# Mutating a nanobody against a KilA-N domain-containing protein

The target is a KilA-N domain-containing protein from *Trichomonas vaginalis*: MEKKLQAKDKSLQKRIPRSVPKGKEKNYKYMIYTEEMENEEDRDMVMLHLVRRNNKSFYDLAKIYKSDRNWFYRENLPISMTPNEDVKQIVQDTLPQTHYDIKGCTILTFKEDLPLLKEKITEYFDNFKQAE

The starting nanobody, numbered sequentially along its chain: DVQLVESGGGLVQPGGSLRLSCAASGDIIIIIRTGWYRQAPGKQRELVATIGFSGTTDYADSVKGRFTISRDNAKNTVYLQMNSLRPEDTAVYYCNAEKIRVNLERLDYWGQGTLVTVSS

Structure prediction before any mutation:
Amino acid sequence: MEKKLQAKDKSLQKRIPRSVPKGKEKNYKYMIYTEEMENEEDRDMVMLHLVRRNNKSFYDLAKIYKSDRNWFYRENLPISMTPNEDVKQIVQDTLPQTHYDIKGCTILTFKEDLPLLKEKITEYFDNFKQAE
Amino acid sequence: DVQLVESGGGLVQPGGSLRLSCAASGDIIIIIRTGWYRQAPGKQRELVATIGFSGTTDYADSVKGRFTISRDNAKNTVYLQMNSLRPEDTAVYYCNAEKIRVNLERLDYWGQGTLVTVSS
């Protein structure tokens, strides 16, 4: 007994061929958003948060996405892409080791480094789409 | 952890100059401030100079105009140029580094010290 298949849905699935290529879904969104340091003495630093979400789960980030905390955004990413690992690697390749610390999906770095990081991250995402 | 190694101390006559070096090694992730402190016999350790990540410097009043702190990021080394030395500058000079981690933990590290003697 099919719990998920309605008579209408079951009929459509059986009678209409599914020709969508497997593994070609482009329904992921990627955002890097900022968090300000709480202490004034640390105001030169910033936290970067790396998030990849499918279209359904991205709604939890709507307030951040619409705010000035949205530092970098891309959509229509394929599931095969590994943007969090690639962005972490770009940080490590771009900045001196003394300028960043990384744990999980969080990067602590200096605000003065953000323009260079954004340039390199933007190049990566733009070149990735062109090579496709 | 961070290891700090001072060098450049020694015996010098009043009015002379010395350059201290502090080389940092190990886990040197985000050192937000490096500085020099000194301790004369029978006295408390006192701040001499600091340099922050952005290059902002701060000096004790007793050394302003005579001492200059600087940094070579490629070598992870901080320098203290000491000019117009006086007998009251005689002390063990210690390097200090403040580190912050992505979990916001703050840590202080100290070198073993280098002796500066200013004597006629």

Every structure and every effect on binding described here is a computed prediction, not a measurement.

## Round 1: G52T

Of the starting design and the G52T variant, the better predicted binder is the variant. Glycine 52, in CDR2, has no lasting contact with the target, whereas threonine just reaches target D44. Binder R101 also settles against target D101. A small hydroxyl-bearing side chain is a reasonable neighbour for an aspartate, and replacing glycine may steady the loop. The variant becomes the incumbent.

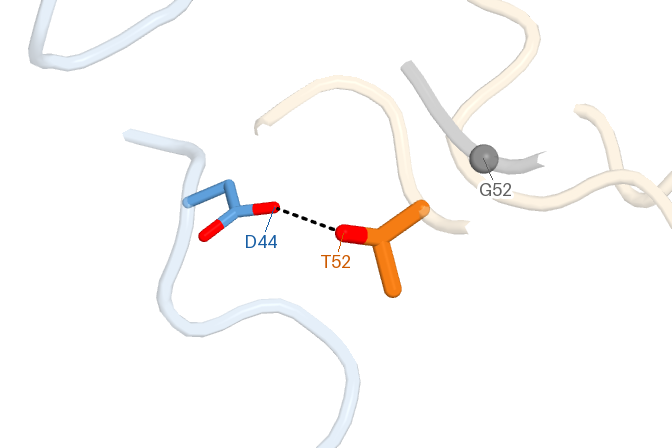
G52T beside target D44, with the old side chain in gray, the new one in orange and target residues in blue. These views use one predicted model apiece and draw its polar contacts as dashes; the description keeps to bonds found in a majority of the models.

## Round 2: T34M

Under T34M, predicted affinity moves upward. Neither threonine nor methionine at this CDR1 position keeps up any contact with the target, so the interface does not explain the gain. Methionine might support the loop from within the nanobody, but that is conjecture. M34 is carried forward.

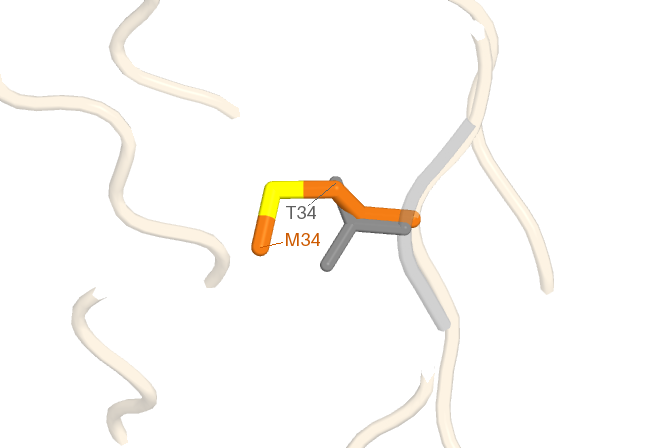
T34M, with no target residue near enough to be drawn.

## Round 3: R33H+V102Y+L104I

Frankly, R33H+V102Y+L104I looks like a long step backward in the prediction. In the incumbent, CDR1's R33 hydrogen-bonds to the backbone of target E41, and CDR3's L104 grazes target M37. Binder V102 nestles among target M47, D101, K103, T106 and L108, with a backbone hydrogen bond to D101.

The variant cannot be placed reliably on the target. Tyrosine may be too large for valine's niche, but with three simultaneous mutations we cannot single it out. The incumbent stays.

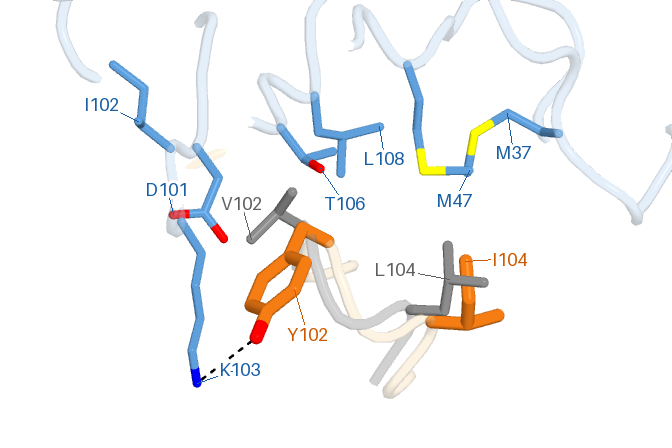
V102Y and L104I with target M37, M47, D101, I102, K103, T106 and L108.

## Round 4: N103D

As I read it, N103D is a non-event for predicted binding. Asparagine and aspartate at this CDR3 position both merely brush target K103, although binder I32 picks up contact with target F110. You might expect an acid to benefit from a nearby lysine, but no salt bridge forms. We keep N103.

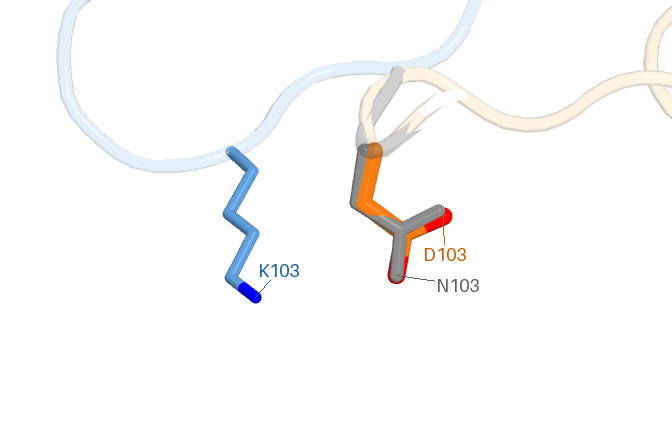
N103D next to target K103.

## Round 5: F53Y

F53Y leaves the modelled binder about as sticky toward the target as before. In CDR2, F53 rests against target H99, F110 and E112. Tyrosine keeps the packing on F110 and E112 and hydrogen-bonds to H99 and E112. New hydrogen bonds need not pay off, since polar groups must give up water to make them, and that may be the case here. The incumbent is unchanged.

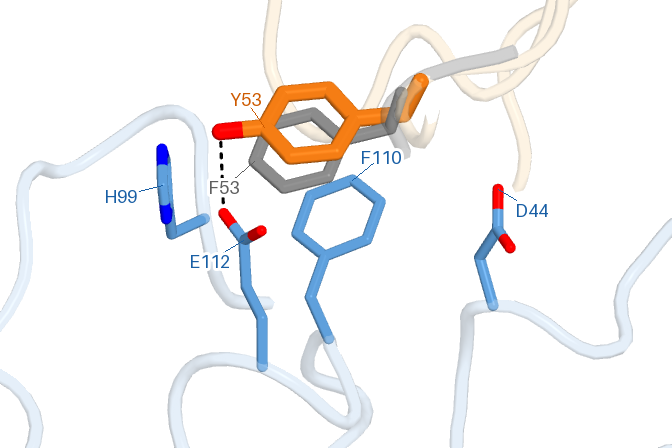
F53Y with target D44, H99, F110 and E112.

## Round 6: I100Y

Next is I100Y, and predicted affinity worsens sharply. Binder I100, in CDR3, makes a hydrophobic contact with L108 on a target strand. With tyrosine there, no dependable arrangement of the complex emerges. One possibility is that the ring lacks room among its present neighbours. The mutation is set aside.

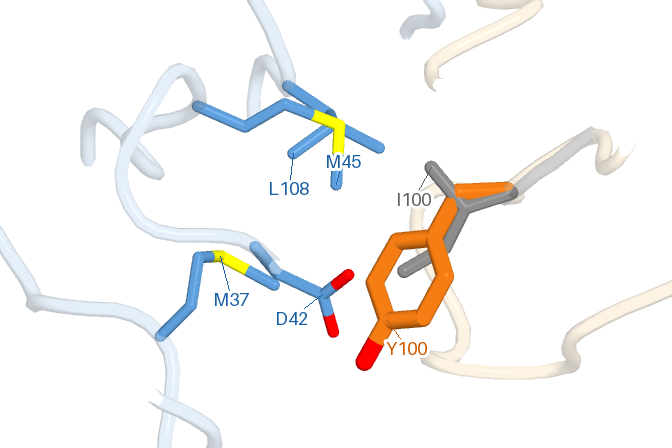
I100Y with target M37, D42, M45 and L108.

## Round 7: I100S

Between the incumbent and the I100S variant, the better predicted binder is the incumbent, by a wide margin. Again the complex has no reliable pose. Serine is small and polar, so it probably cannot replace isoleucine's contact with target L108. In this background, both enlarging and shrinking the side chain are costly, and I100 stays.

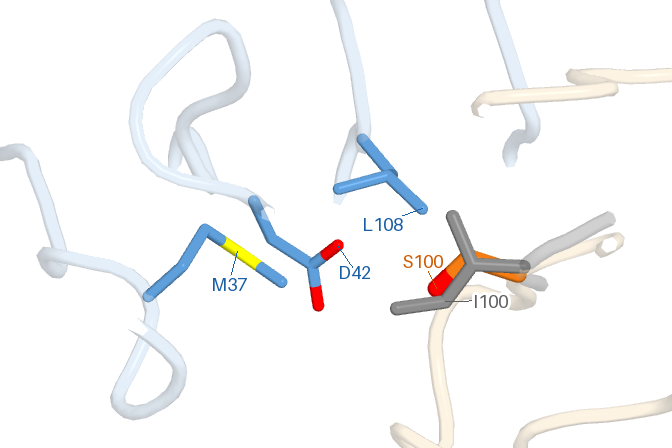
I100S with target M37, D42 and L108.

## Round 8: R101K

With R101K, computed affinity moves downward. CDR3's R101 lies against target D101 and forms a salt bridge with it, while lysine only skims target D101 and L108. Binder I30 and I32 gain contact with target F110, and binder S54 with target D44, without making up the difference. The charge is conserved, so arginine's reach and broad guanidinium group probably matter in this pose. R101 is retained.

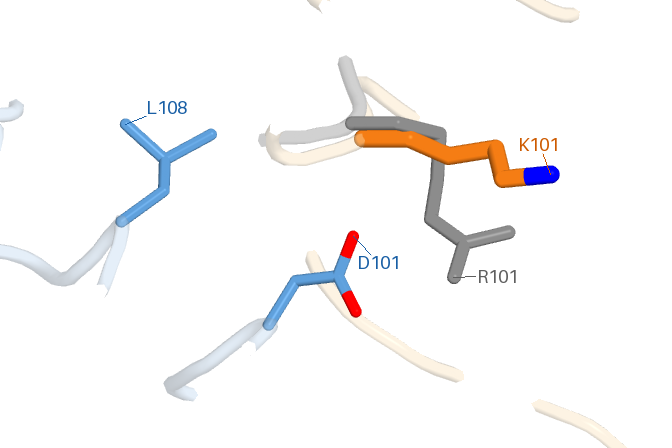
R101K with target D101 and L108.

## Round 9: I28L+I32S+F53Y

On the prediction, I28L+I32S+F53Y looks like an improvement. In CDR1, L28 touches target T98 more lightly than isoleucine did, and S32 keeps isoleucine's contact with target M45 but gives up D42. Binder Y53 retains the packing on target H99, F110 and E112, hydrogen-bonds to H99 and E112, and adds a backbone hydrogen bond to target D44.

Nearby, binder S54 meets target D44, binder V102 reaches target I107, and binder I30 trades target M45 for F110. F53Y alone was neutral, so the gain presumably involves the CDR1 mutations, alone or together with it. All three join the incumbent.

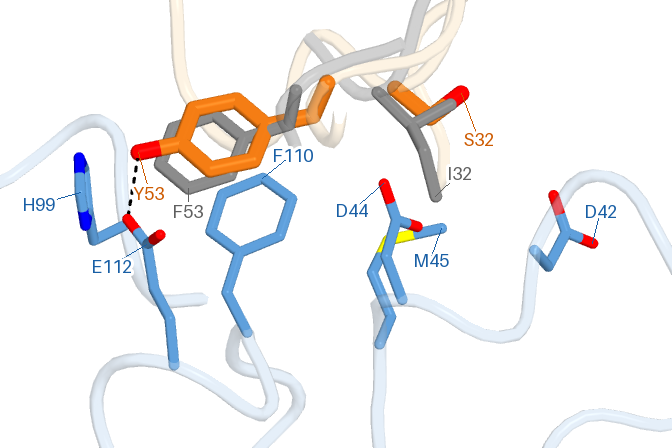
F53Y and I32S with target D42, D44, M45, H99, F110 and E112.

## Round 10: S32G+I100Y+E105P

The way I see it, S32G+I100Y+E105P is a gain for predicted binding. Binder G32 has only a faint contact with target M45, where serine packed. Binder Y100 exchanges isoleucine's contacts with target M45 and L108 for packing on M37, D42 and M45, plus a hydrogen bond to D42. CDR3 position 105 has no persistent target contact as either glutamate or proline.

Binder R33 now leans on target E41. There are apparent costs too: binder R101 and R106 lose their salt bridges to target D101 and D42 respectively, binder V102 leaves target I107, and binder E98 comes close to the like-charged target D42.

Compare round 6, where I100Y alone was heavily penalized. Binder I32 then lay against D42 and M45, which the tyrosine now touches, so shrinking residue 32 may have made room. Proline may also reshape CDR3, and no variant separates these explanations. All three mutations are kept.

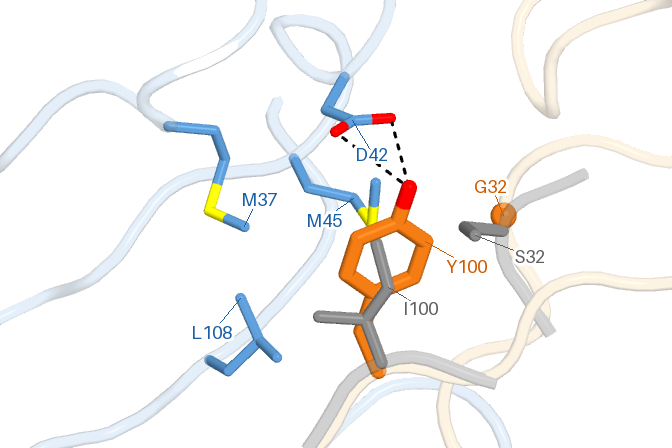
I100Y and S32G with target M37, D42, M45 and L108.

## Round 11: Y53M

Y53M renders the binder much less sticky toward the target in the model. Methionine keeps only the contact with target F110. Tyrosine's hydrogen bonds to target D44, H99 and E112 disappear, along with its packing on E112 and the hydrogen bond from binder S54 to D44. Since phenylalanine matched tyrosine earlier, the likelier problem is losing a rigid, flat ring that positions CDR2. Y53 stays.

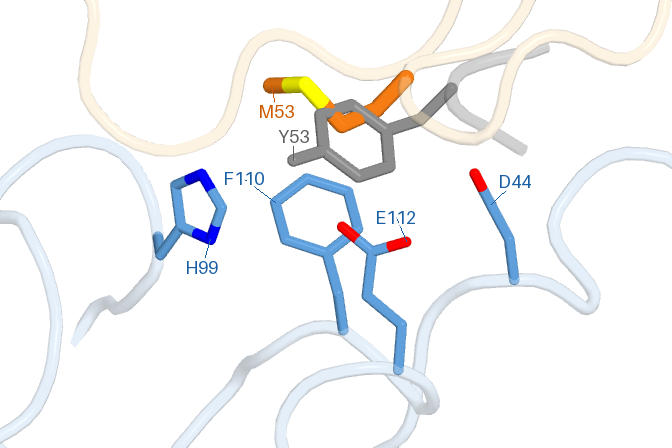
Y53M with target D44, H99, F110 and E112.

## Round 12: I29T+Y53T+R101K

For I29T+Y53T+R101K, expected affinity worsens greatly. CDR1's I29 rests on target D101, whereas threonine only brushes target Q97, T98, Y100 and D101. Binder T53, like methionine, holds on to target F110 alone, and binder S54 loses its packing on target D44.

Binder K101 sits more closely on target D101 than arginine now does, and binder R106 gains a salt bridge to target E41. Losing the ring at 53 would fit round 11, though the other mutations may contribute. The incumbent stands.

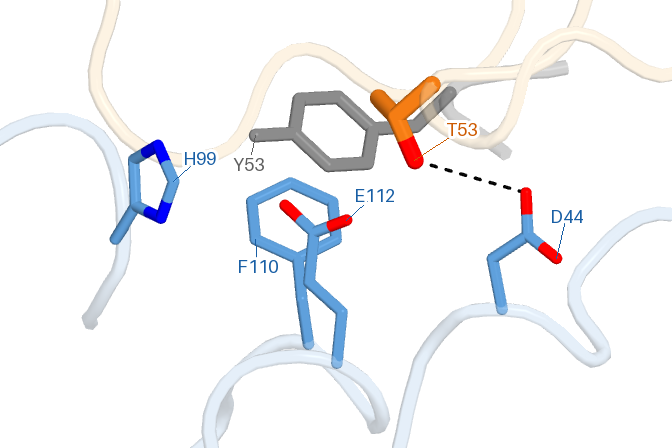
Y53T with target D44, H99, F110 and E112.

## Round 13: I29P+R33V+Y100R

Of the incumbent and the I29P+R33V+Y100R variant, the prediction prefers the incumbent. Binder P29 leaves target D101 and just grazes Q97 and T98, while binder V33 touches target E41 as arginine did. Binder R100 forms salt bridges with target E41 and D42 and still packs on D42 and M45, but loses M37.

Binder L28 and I30 gain packing on target T98 and M45 respectively, and binder E98 now sits near target E41 instead of D42. However, I30 loses its backbone hydrogen bond to T98, perhaps because the adjacent proline constrains the chain. The new salt bridges do not rescue this combination, and it is dropped.

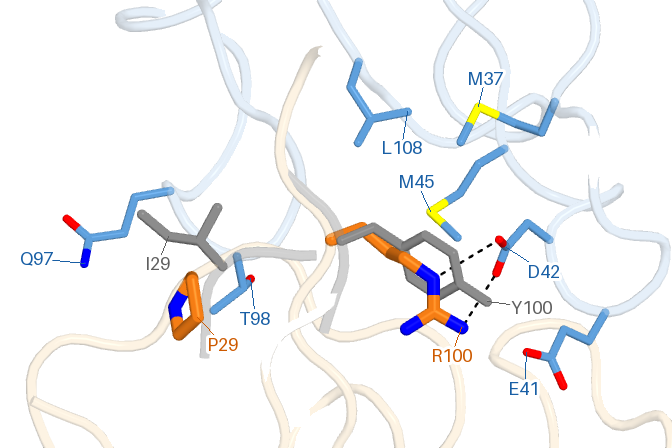
Y100R and I29P with target M37, E41, D42, M45, Q97, T98 and L108.

## Round 14: I30F+Y100H+V102A

Under I30F+Y100H+V102A, predicted affinity falls steeply. In CDR1, F30 keeps isoleucine's backbone bond to target T98 and its packing on target H99, Y100, L108, T109 and F110, and adds M45. Binder H100 stays on target D42 and M45 but loses M37 and the hydrogen bond to D42. Binder A102 holds on to target D101 but no longer reaches K103, T106 or L108.

Binder N103 gains packing and a hydrogen bond at target T106, while binder Y53 gains packing on target H99 and loses its bond to E112. The thinner CDR3 packing is a plausible cause, although the mutations cannot be judged separately. None is kept.

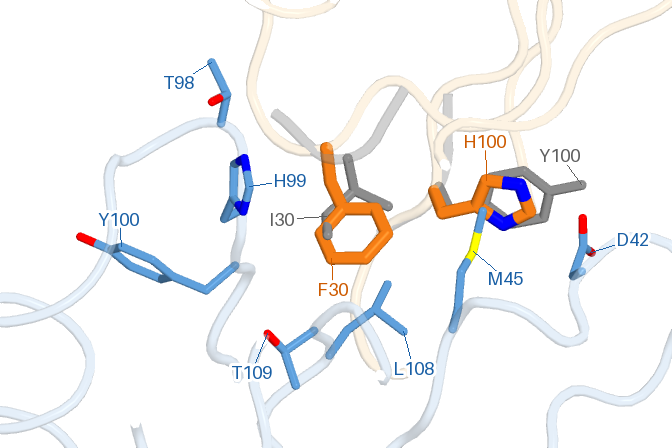
I30F and Y100H with target D42, M45, T98, H99, Y100, L108 and T109.

## Round 15: L28F

Honestly, the L28F mutant looks like a step backward for predicted binding. Leucine lightly touches target T98, and phenylalanine lightly touches Q97 instead. More telling, binder I30 loses its backbone hydrogen bond to T98, as in round 13. The bulkier ring seems to displace CDR1 without finding useful packing. L28 remains.

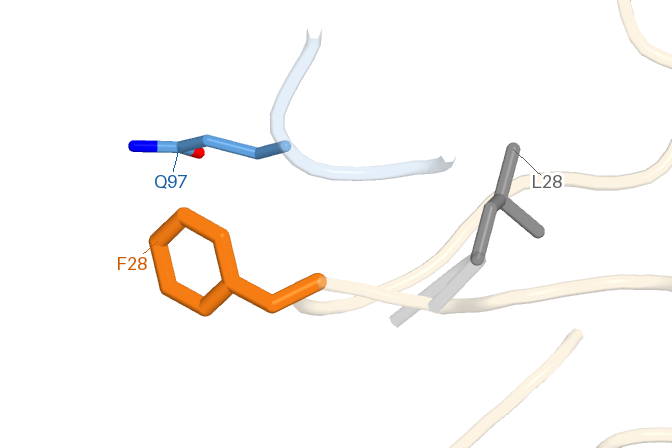
L28F near target Q97, with the old binder laid onto the new pose.

## Round 16: Y53W

To my eye, Y53W makes no real difference to predicted binding. Tryptophan preserves the backbone hydrogen bond to target D44, the hydrogen bond to E112 and the packing on F110 and E112. It packs against target H99 where tyrosine hydrogen-bonded. This supports the idea that the site needs an aromatic ring and cares less about which one. The incumbent keeps tyrosine.

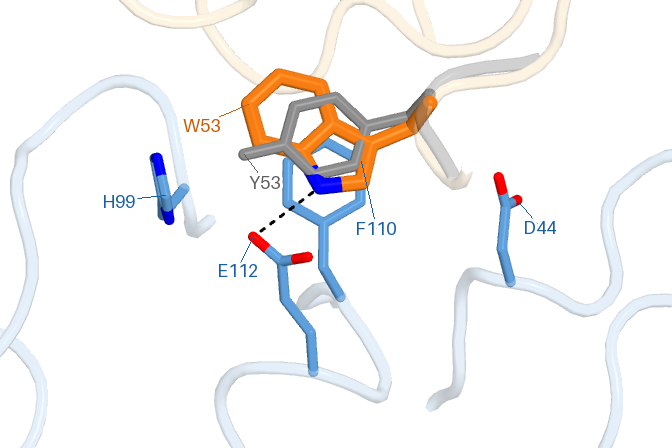
Y53W with target D44, H99, F110 and E112.

## Round 17: I30E

I30E makes the binder far less sticky in the prediction. Isoleucine sits among target H99, Y100, L108, T109 and F110, with its backbone bonded to that of T98. The glutamate variant has no trustworthy pose. Burying a carboxylate against this largely hydrophobic surface, close to target D101, is probably too costly. I30 stays.

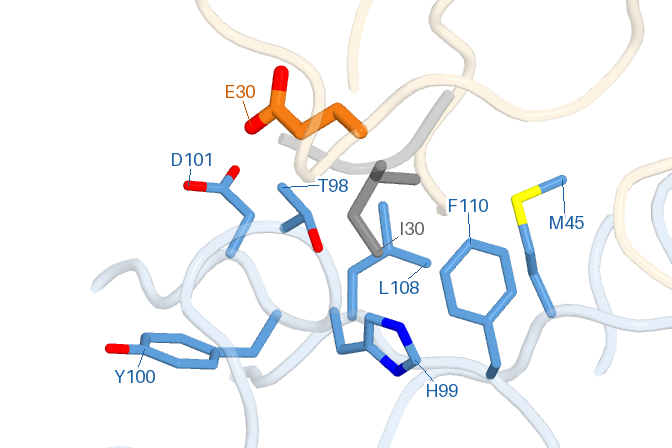
I30E laid onto the earlier design's pose, with target M45, T98, H99, Y100, D101, L108 and F110.

## Round 18: Y100V

With Y100V, modelled affinity worsens. Binder V100 contacts target M45 and L108, much as isoleucine once did, and gives up tyrosine's packing on M37 and D42 and its hydrogen bond to D42. Elsewhere, binder I30 reaches target M45, binder R106 forms a salt bridge with target E41, and binder E98 approaches that same acid. With glycine at binder position 32, valine probably leaves space unfilled. The incumbent holds.

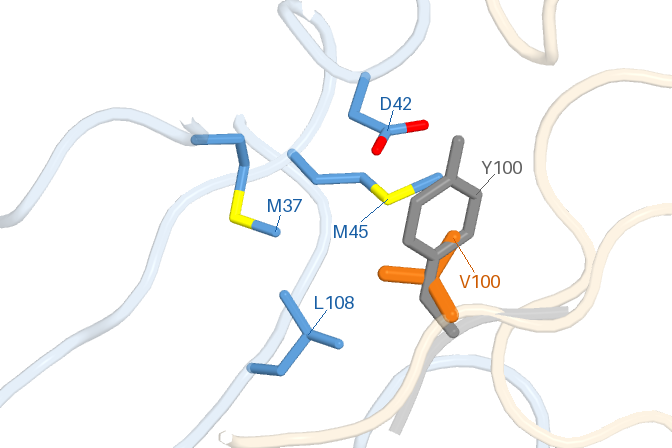
Y100V with target M37, D42, M45 and L108.

## The resulting design

The best design is the one from round 10, carrying I28L+I32G+T34M+G52T+F53Y+I100Y+E105P. It is predicted to bind far better than the starting nanobody, and its modelled interface is a confident one.

Its sequence is: DVQLVESGGGLVQPGGSLRLSCAASGDLIIIGRMGWYRQAPGKQRELVATITYSGTTDYADSVKGRFTISRDNAKNTVYLQMNSLRPEDTAVYYCNAEKYRVNLPRLDYWGQGTLVTVSS

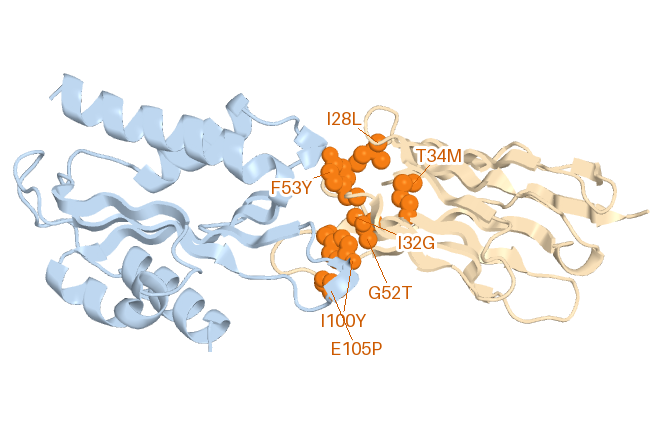
The final complex, with the target in pale blue, the binder in pale orange and side chains that differ from the start as orange spheres.

## What this target wants from a binder

In CDR1, the predictions favor a hydrophobic residue at binder position 30, covering target H99, Y100 and L108 to F110, with its backbone bonded to target T98. Isoleucine serves well and glutamate does not. Both variants that lose this backbone bond, including L28F, fare worse.

In CDR2, they favor an aromatic ring at binder position 53, against target F110 and E112. Tyrosine, phenylalanine and tryptophan are comparable where tested, while methionine and a threonine-containing combination fall far behind. The small hydroxyl-bearing T52 and S54 flank the ring and hydrogen-bond to target D44.

In CDR3, they favor tyrosine at binder position 100, against target M37, D42 and M45, but only in the later background that includes G32 and P105. With isoleucine at 32, they prefer isoleucine at 100 to either tyrosine or serine. Binder V102 fits against target D101, K103, T106 and L108. Both larger and smaller replacements score poorly in the company of other mutations, so valine is the cautious choice.

Charge pairing is a less dependable guide. Binder R101 beats lysine while it bridges to target D101, yet the best design lacks that bridge and tolerates binder E98 near target D42. Overall, the predictions favor well-fitted hydrophobic and aromatic side chains and intact backbone hydrogen bonds, with each side chain sized to suit its neighbours.